Interviewer: The target is a bacterial RidA family protein: MVNGNSEKSFINPPELAKPVGFSYAARTRGVTIYLAGQTAMDAHGAIVGAGDIVAQFRQAVANMQIVLRDSGATFQDVVKLNFFVTDIAAYQANAKNIGAIYREFFGKHFPAMTLVEVKRLFDEQAMIEIEGVAVIAE

The starting design is a 63-residue minibinder: MSKYNYQNPLFAIAELMDMLEEAGIFSEEELEEIEDELYYLMANDSKAYKKLFNALMEALDEQ

How does it sit?

Designer: Its opening loop runs along the target's loop at Lys18 to Phe22. Helix 1 lies between that loop and the target helix bearing Tyr91 to Arg103. Helix 2 meets the same target helix, and helix 3 covers target Val20. All structures and binding outcomes here are computed, not measured.

Interviewer: Binder Gln7, in the opening loop, rests against target Phe22. Judge Q7R: does binding drop?

Designer: No, it is predicted to hold steady. Arginine finds no lasting contact, so the glutamine's contact seems dispensable. The starting design remains the current lead.

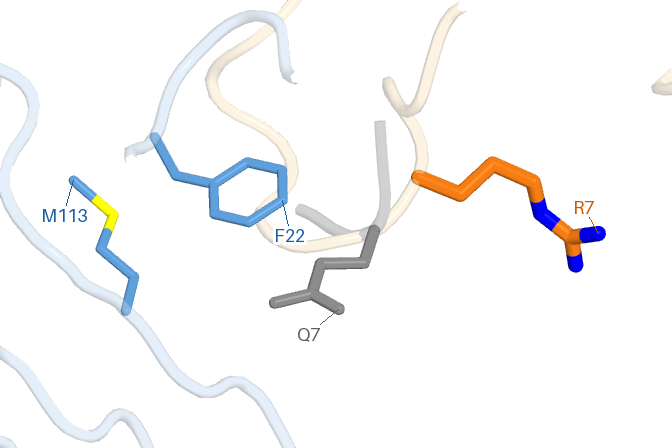
Q7R near target Phe22 and Met113, with the old side chain gray, the new one orange and target residues blue. Each close-up shows one of several predicted models, with close polar atoms joined by dashes; some don't hold up in repeat predictions, and the text doesn't count them.

Interviewer: In helix 1, Leu10 touches target Tyr91, Ala95 and Ile98, while binder Phe11 touches target Gly21, Phe83, Tyr102, Phe110 and Met113. Would L10M with F11P lose grip?

Designer: No, its modelled grip tightens, making it the current lead. Proline gives up target Phe83 and Tyr102, while methionine picks up both, plus Gly99. The pair may share this hydrophobic space better, though neither can be credited alone.

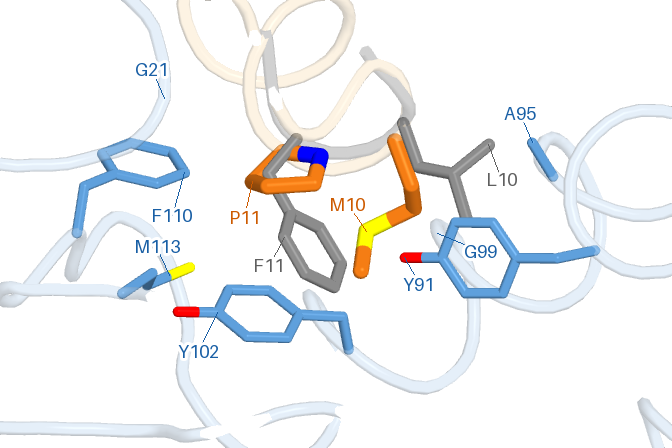
L10M and F11P among target Gly21, Tyr91, Tyr102, Phe110 and Met113.

Interviewer: Phe53, in helix 3, covers target Val20. What's the verdict on F53W?

Designer: Unfavourable, with far weaker predicted binding. Tryptophan still touches Val20, and binder Ala14 loses its backbone hydrogen bond to target Arg103. The larger ring may shift the binder's seating.

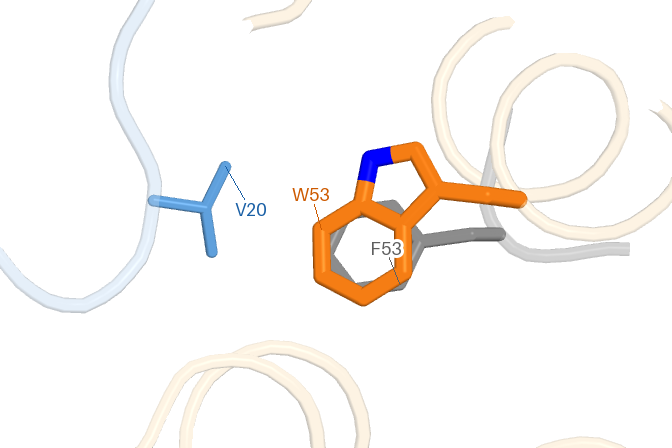
F53W beside target Val20.

Interviewer: In the current lead, that Ala14 also touches target Phe110. If A14L were made, would binding suffer?

Designer: No, predicted binding improves greatly, and this becomes the current lead. Leucine keeps both interactions and adds packing against target Gly99, Tyr102 and Arg103, probably filling a hollow that alanine leaves empty.

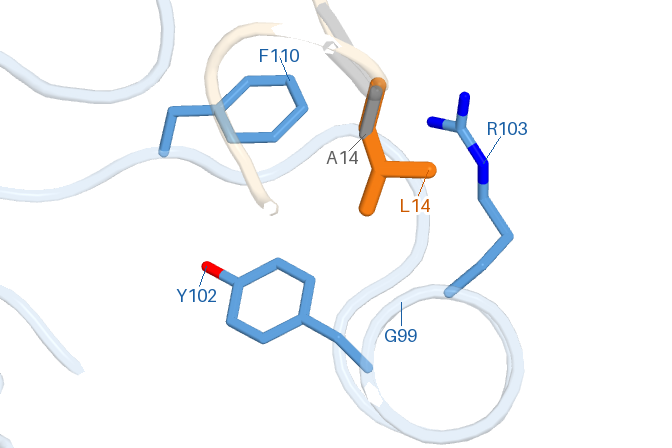
A14L with target Gly99, Tyr102, Arg103 and Phe110.

Interviewer: Binder Ser2 has no stable contact, and Pro11 meets target Gly21, Phe110 and Met113. Would S2K with P11F bind weaker or stronger?

Designer: Weaker, the prediction says. Lysine stays free, while phenylalanine takes target Phe83 and Tyr102 back from binder Met10. The neighbours may compete for room, although S2K could contribute.

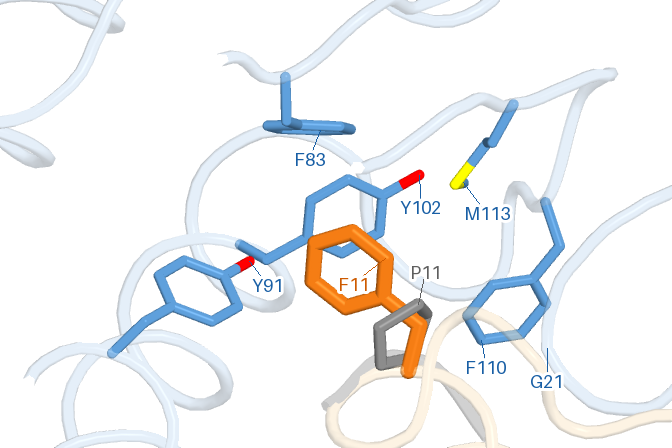
P11F among target Gly21, Phe83, Tyr102, Phe110 and Met113.

Interviewer: Glu15, in helix 1, touches target Gly21 and Phe110 and hydrogen-bonds to the glycine's backbone. Is E15Y, paired with P11Y at that same proline, going to bind worse?

Designer: Yes, far worse in the model. Binder Tyr11 gains hydrogen bonds to target Tyr102 and the backbone of target Pro111, but binder Tyr15 loses the Gly21 bond. Two added rings may overcrowd this face.

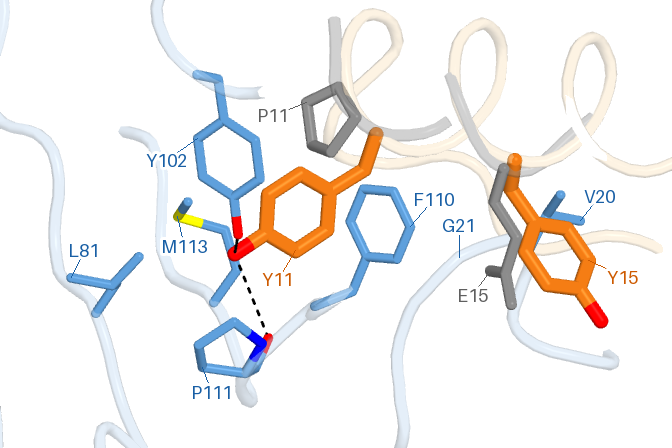
P11Y and E15Y near target Gly21, Tyr102, Phe110 and Pro111.

Interviewer: Asn8, in the binder's loop, hydrogen-bonds to target Tyr91 and touches Leu115. Judge N8Y: does binding drop?

Designer: No, computed binding climbs, giving a new current lead. Tyrosine leaves Tyr91, lies across target Phe22, Met113, Thr114 and Leu115, and hydrogen-bonds to the Met113 backbone. Broader coverage of that strand probably helps.

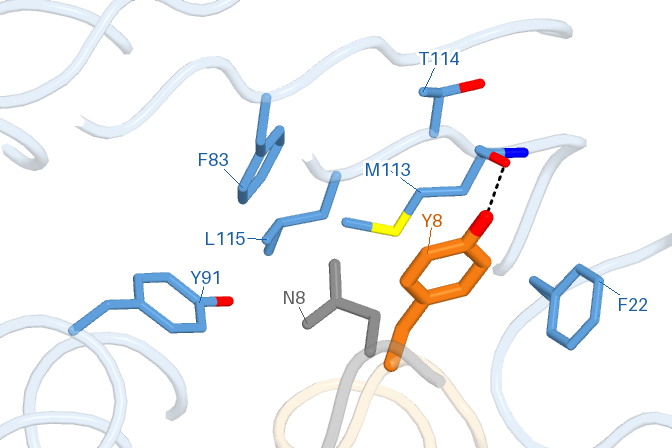
N8Y with target Phe22, Tyr91, Met113, Thr114 and Leu115.

Interviewer: E15D shortens the binder glutamate that bonds to target Gly21. Would it lose grip?

Designer: No, its expected grip stays about the same, so it isn't kept. Aspartate retains the bond and also touches target Val20, suggesting some freedom in length.

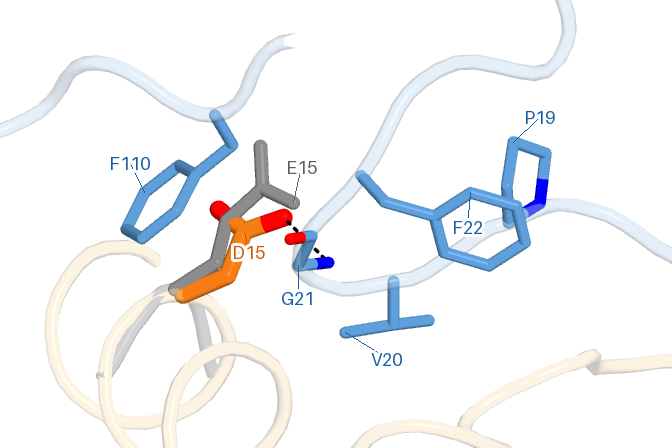
E15D near target Val20, Gly21 and Phe110.

Interviewer: Met42, in helix 2, leans on target Gln92. What's the verdict on M42L?

Designer: Neutral, with predicted binding essentially unchanged. Leucine makes the same contact and apparently serves equally well. Methionine stays.

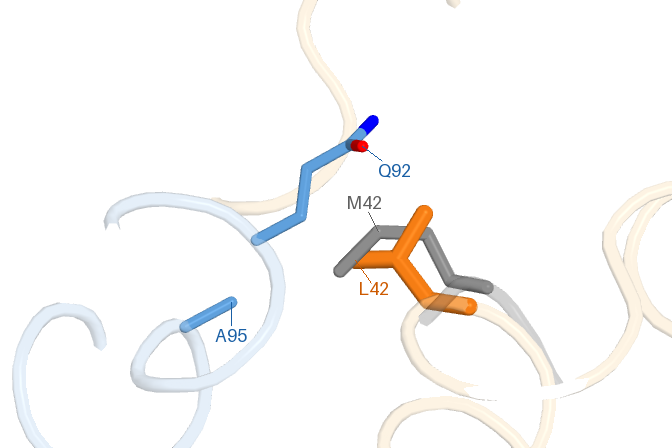
M42L beside target Gln92 and Ala95.

Interviewer: If E15Q removed the binder's charge beside target Gly21 and Phe110, would binding suffer?

Designer: No, it is expected to hold steady, and the current lead stands. Glutamine keeps the hydrogen bond, so the charge looks unnecessary.

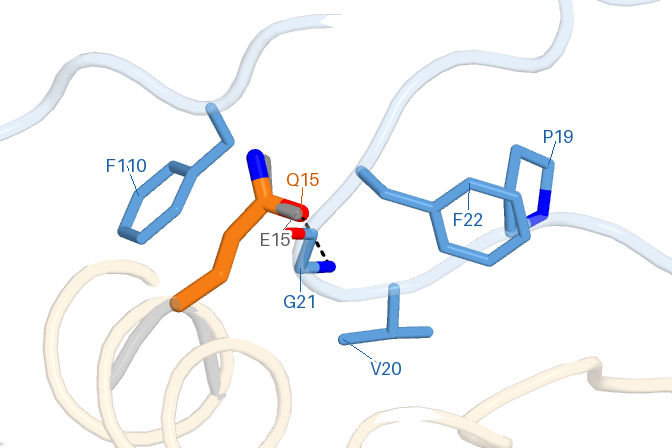
E15Q near target Val20, Gly21 and Phe110.

Interviewer: Binder Tyr4 rests on target Lys18, and binder Tyr8 bonds to target Met113. Would Y4E with Y8F bind weaker or stronger?

Designer: Weaker, by prediction. Phenylalanine still covers the strand but lacks the hydroxyl for that bond. Both new residues form backbone bonds to the target loop, while binder Lys3 and Asn5 lose theirs to target Lys18. The altered loop pairing may be costly, but either mutation could be responsible.

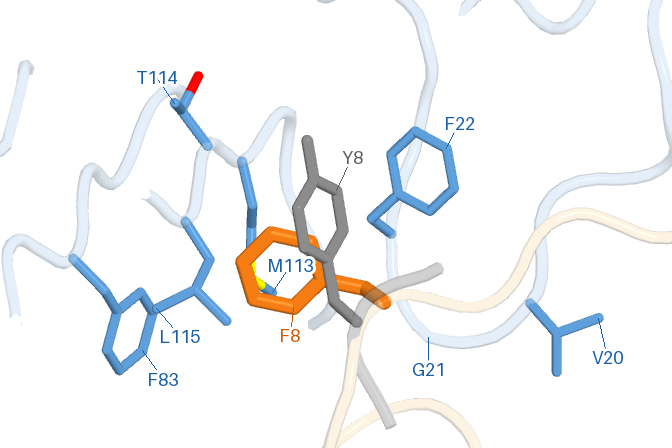
Y8F among target Val20, Phe22, Phe83, Met113 and Leu115.

Interviewer: E15K reverses the charge at the binder position bonded to target Gly21. Is this mutant going to bind worse?

Designer: No, about equally in the model, so glutamate stays. Lysine loses the bond but lies against target Val20, Gly21 and Phe110. Even the hydrogen bond seems optional.

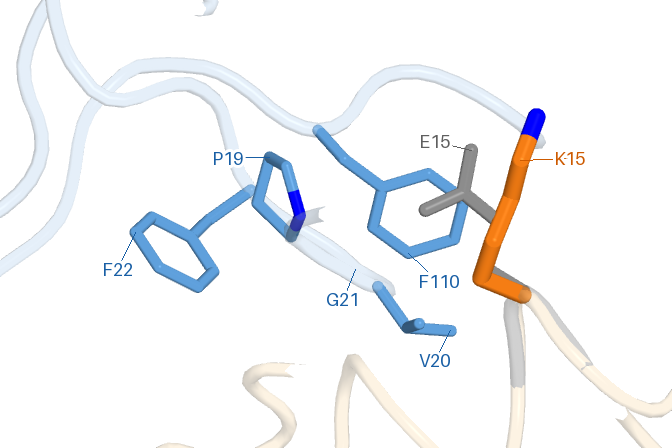
E15K near target Val20, Gly21 and Phe110.

Interviewer: Tyr39, in helix 2, covers target Ala95 and Lys96. Judge Y39E: does binding drop?

Designer: Yes, predicted binding drops. Glutamate hydrogen-bonds to the Lys96 backbone but leaves Ala95. The ring's packing is probably worth more than that polar contact.

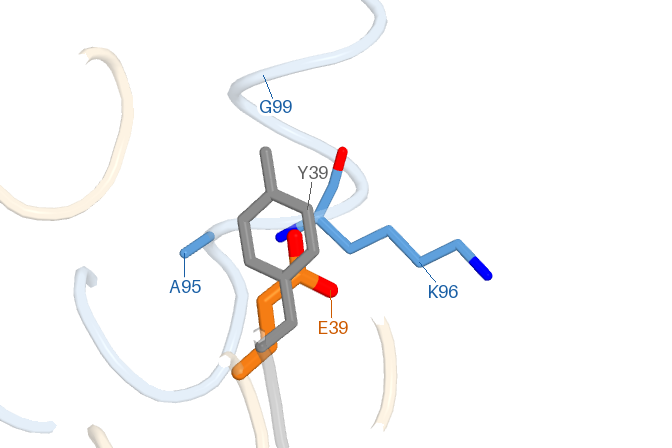
Y39E beside target Ala95, Lys96 and Gly99.

Interviewer: Y39F changes that same tyrosine, and A59I changes a helix 3 residue with no lasting target contact. Would the pair lose grip?

Designer: No, modelled grip stays level, and neither is kept. Isoleucine remains off the interface. Phenylalanine covers target Ala95 and Lys96, suggesting the ring matters more than the hydroxyl.

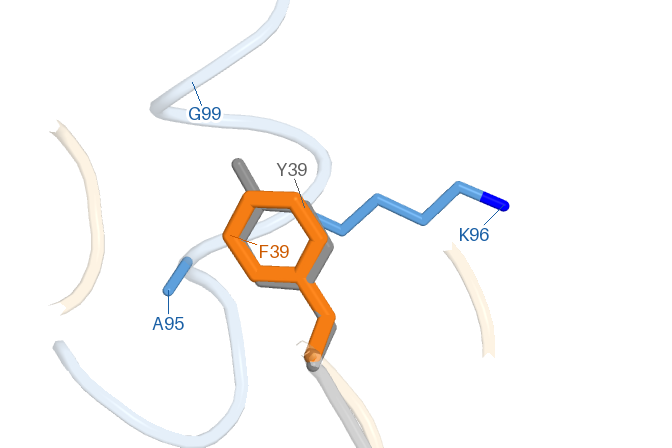
Y39F beside target Ala95, Lys96 and Gly99.

Interviewer: Binder Tyr8 spans the target strand, and Met10 now touches target Tyr91, Ile98, Gly99 and Tyr102. What's the verdict on Y8L with M10A?

Designer: Neutral by prediction, so the current lead stands. Leucine keeps tyrosine's packing partners without its hydrogen bond, and alanine reaches only target Tyr91 and Ala95. Binder Pro9 settles against target Tyr91 and Leu115, perhaps compensating.

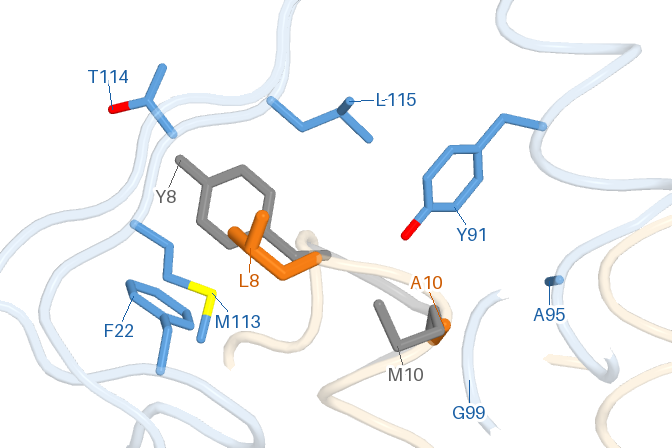
Y8L and M10A among target Phe22, Tyr91, Ala95, Met113 and Leu115.

Interviewer: Binder Leu14 nestles among target Gly99, Tyr102, Arg103 and Phe110. If L14R were made, would binding suffer?

Designer: Yes, predicted binding suffers badly. Arginine loses the Tyr102 contact and the backbone bond to Arg103, and brings its positive charge near that residue's own. Repulsion and poorer packing probably combine.

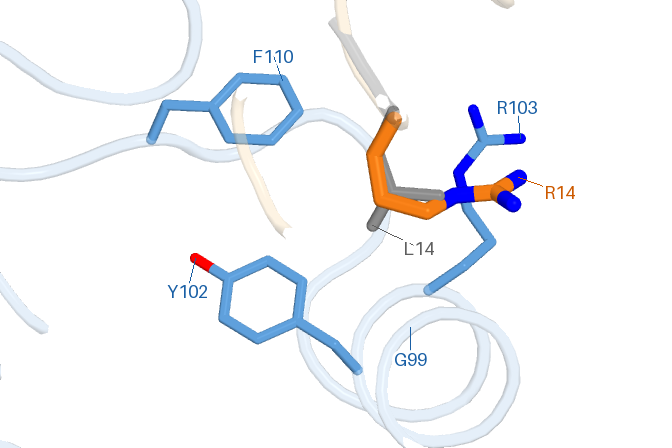
L14R with target Gly99, Tyr102, Arg103 and Phe110.

Interviewer: Return to binder Tyr8 on the target strand and binder Met10 on the target helix. Would Y8V with M10W bind weaker or stronger?

Designer: Far weaker, as modelled. Valine loses target Phe22, Thr114 and the Met113 hydrogen bond, while tryptophan reaches target Phe57 and Phe83. Thinner strand coverage, excess bulk or both could explain it.

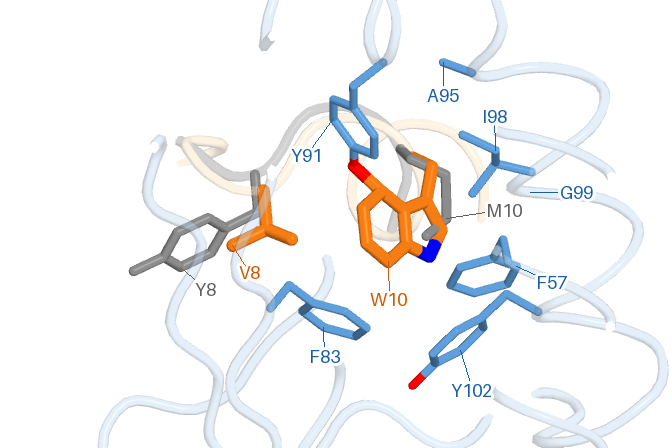
Y8V and M10W with target Phe57, Phe83, Tyr91, Ile98 and Tyr102.

Interviewer: Leu41, in helix 2, makes no consistent target contact. Is L41Y going to bind worse?

Designer: No, it is predicted to bind about equally, presumably because tyrosine doesn't engage the target either. Leucine stays.

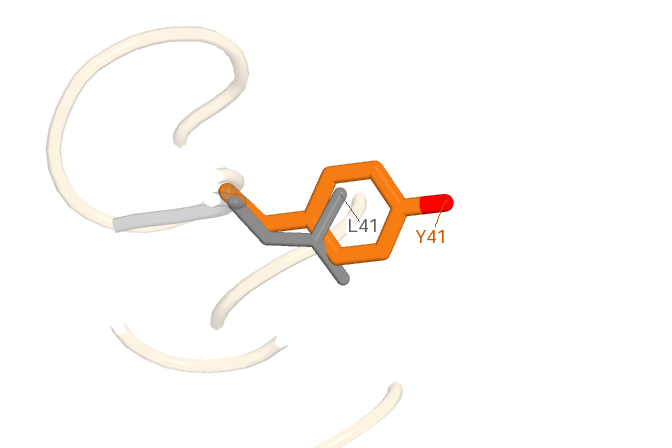
L41Y, with no target residue close enough to draw.

Interviewer: Which design comes out best overall?

Designer: The one carrying N8Y, L10M, F11P and A14L. It is predicted to bind far better than the start, with a confidently modelled interface: MSKYNYQYPMPAILELMDMLEEAGIFSEEELEEIEDELYYLMANDSKAYKKLFNALMEALDEQ

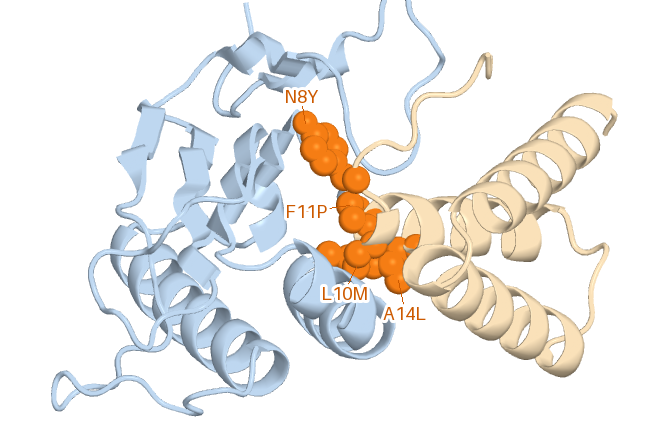
The whole final complex, with the target pale blue, the binder pale orange and side chains that differ from the start as orange spheres.

Interviewer: What does this target want from a binder?

Designer: The predictions favour well-fitted hydrophobic packing along helix 1 and the loop before it. Clearest is leucine at binder position 14, against target Tyr102 and Phe110. Methionine at 10 and proline at 11 work as a pair. Tyrosine at 8 covers the target strand around Met113, though leucine serves there alongside alanine at 10.

Around that core, they favour an aromatic ring at binder position 39, phenylalanine at 53, and probably an undisturbed backbone pairing with target Lys18. Binder position 15 accepts polar side chains of either charge or none, and 7, 41 and 42 tolerate the mutations tried. They argue against arginine at 14, glutamate at 39 and tryptophan at 53. Added rings at 10, 11 and 15 also look risky, though that evidence comes only from paired mutations.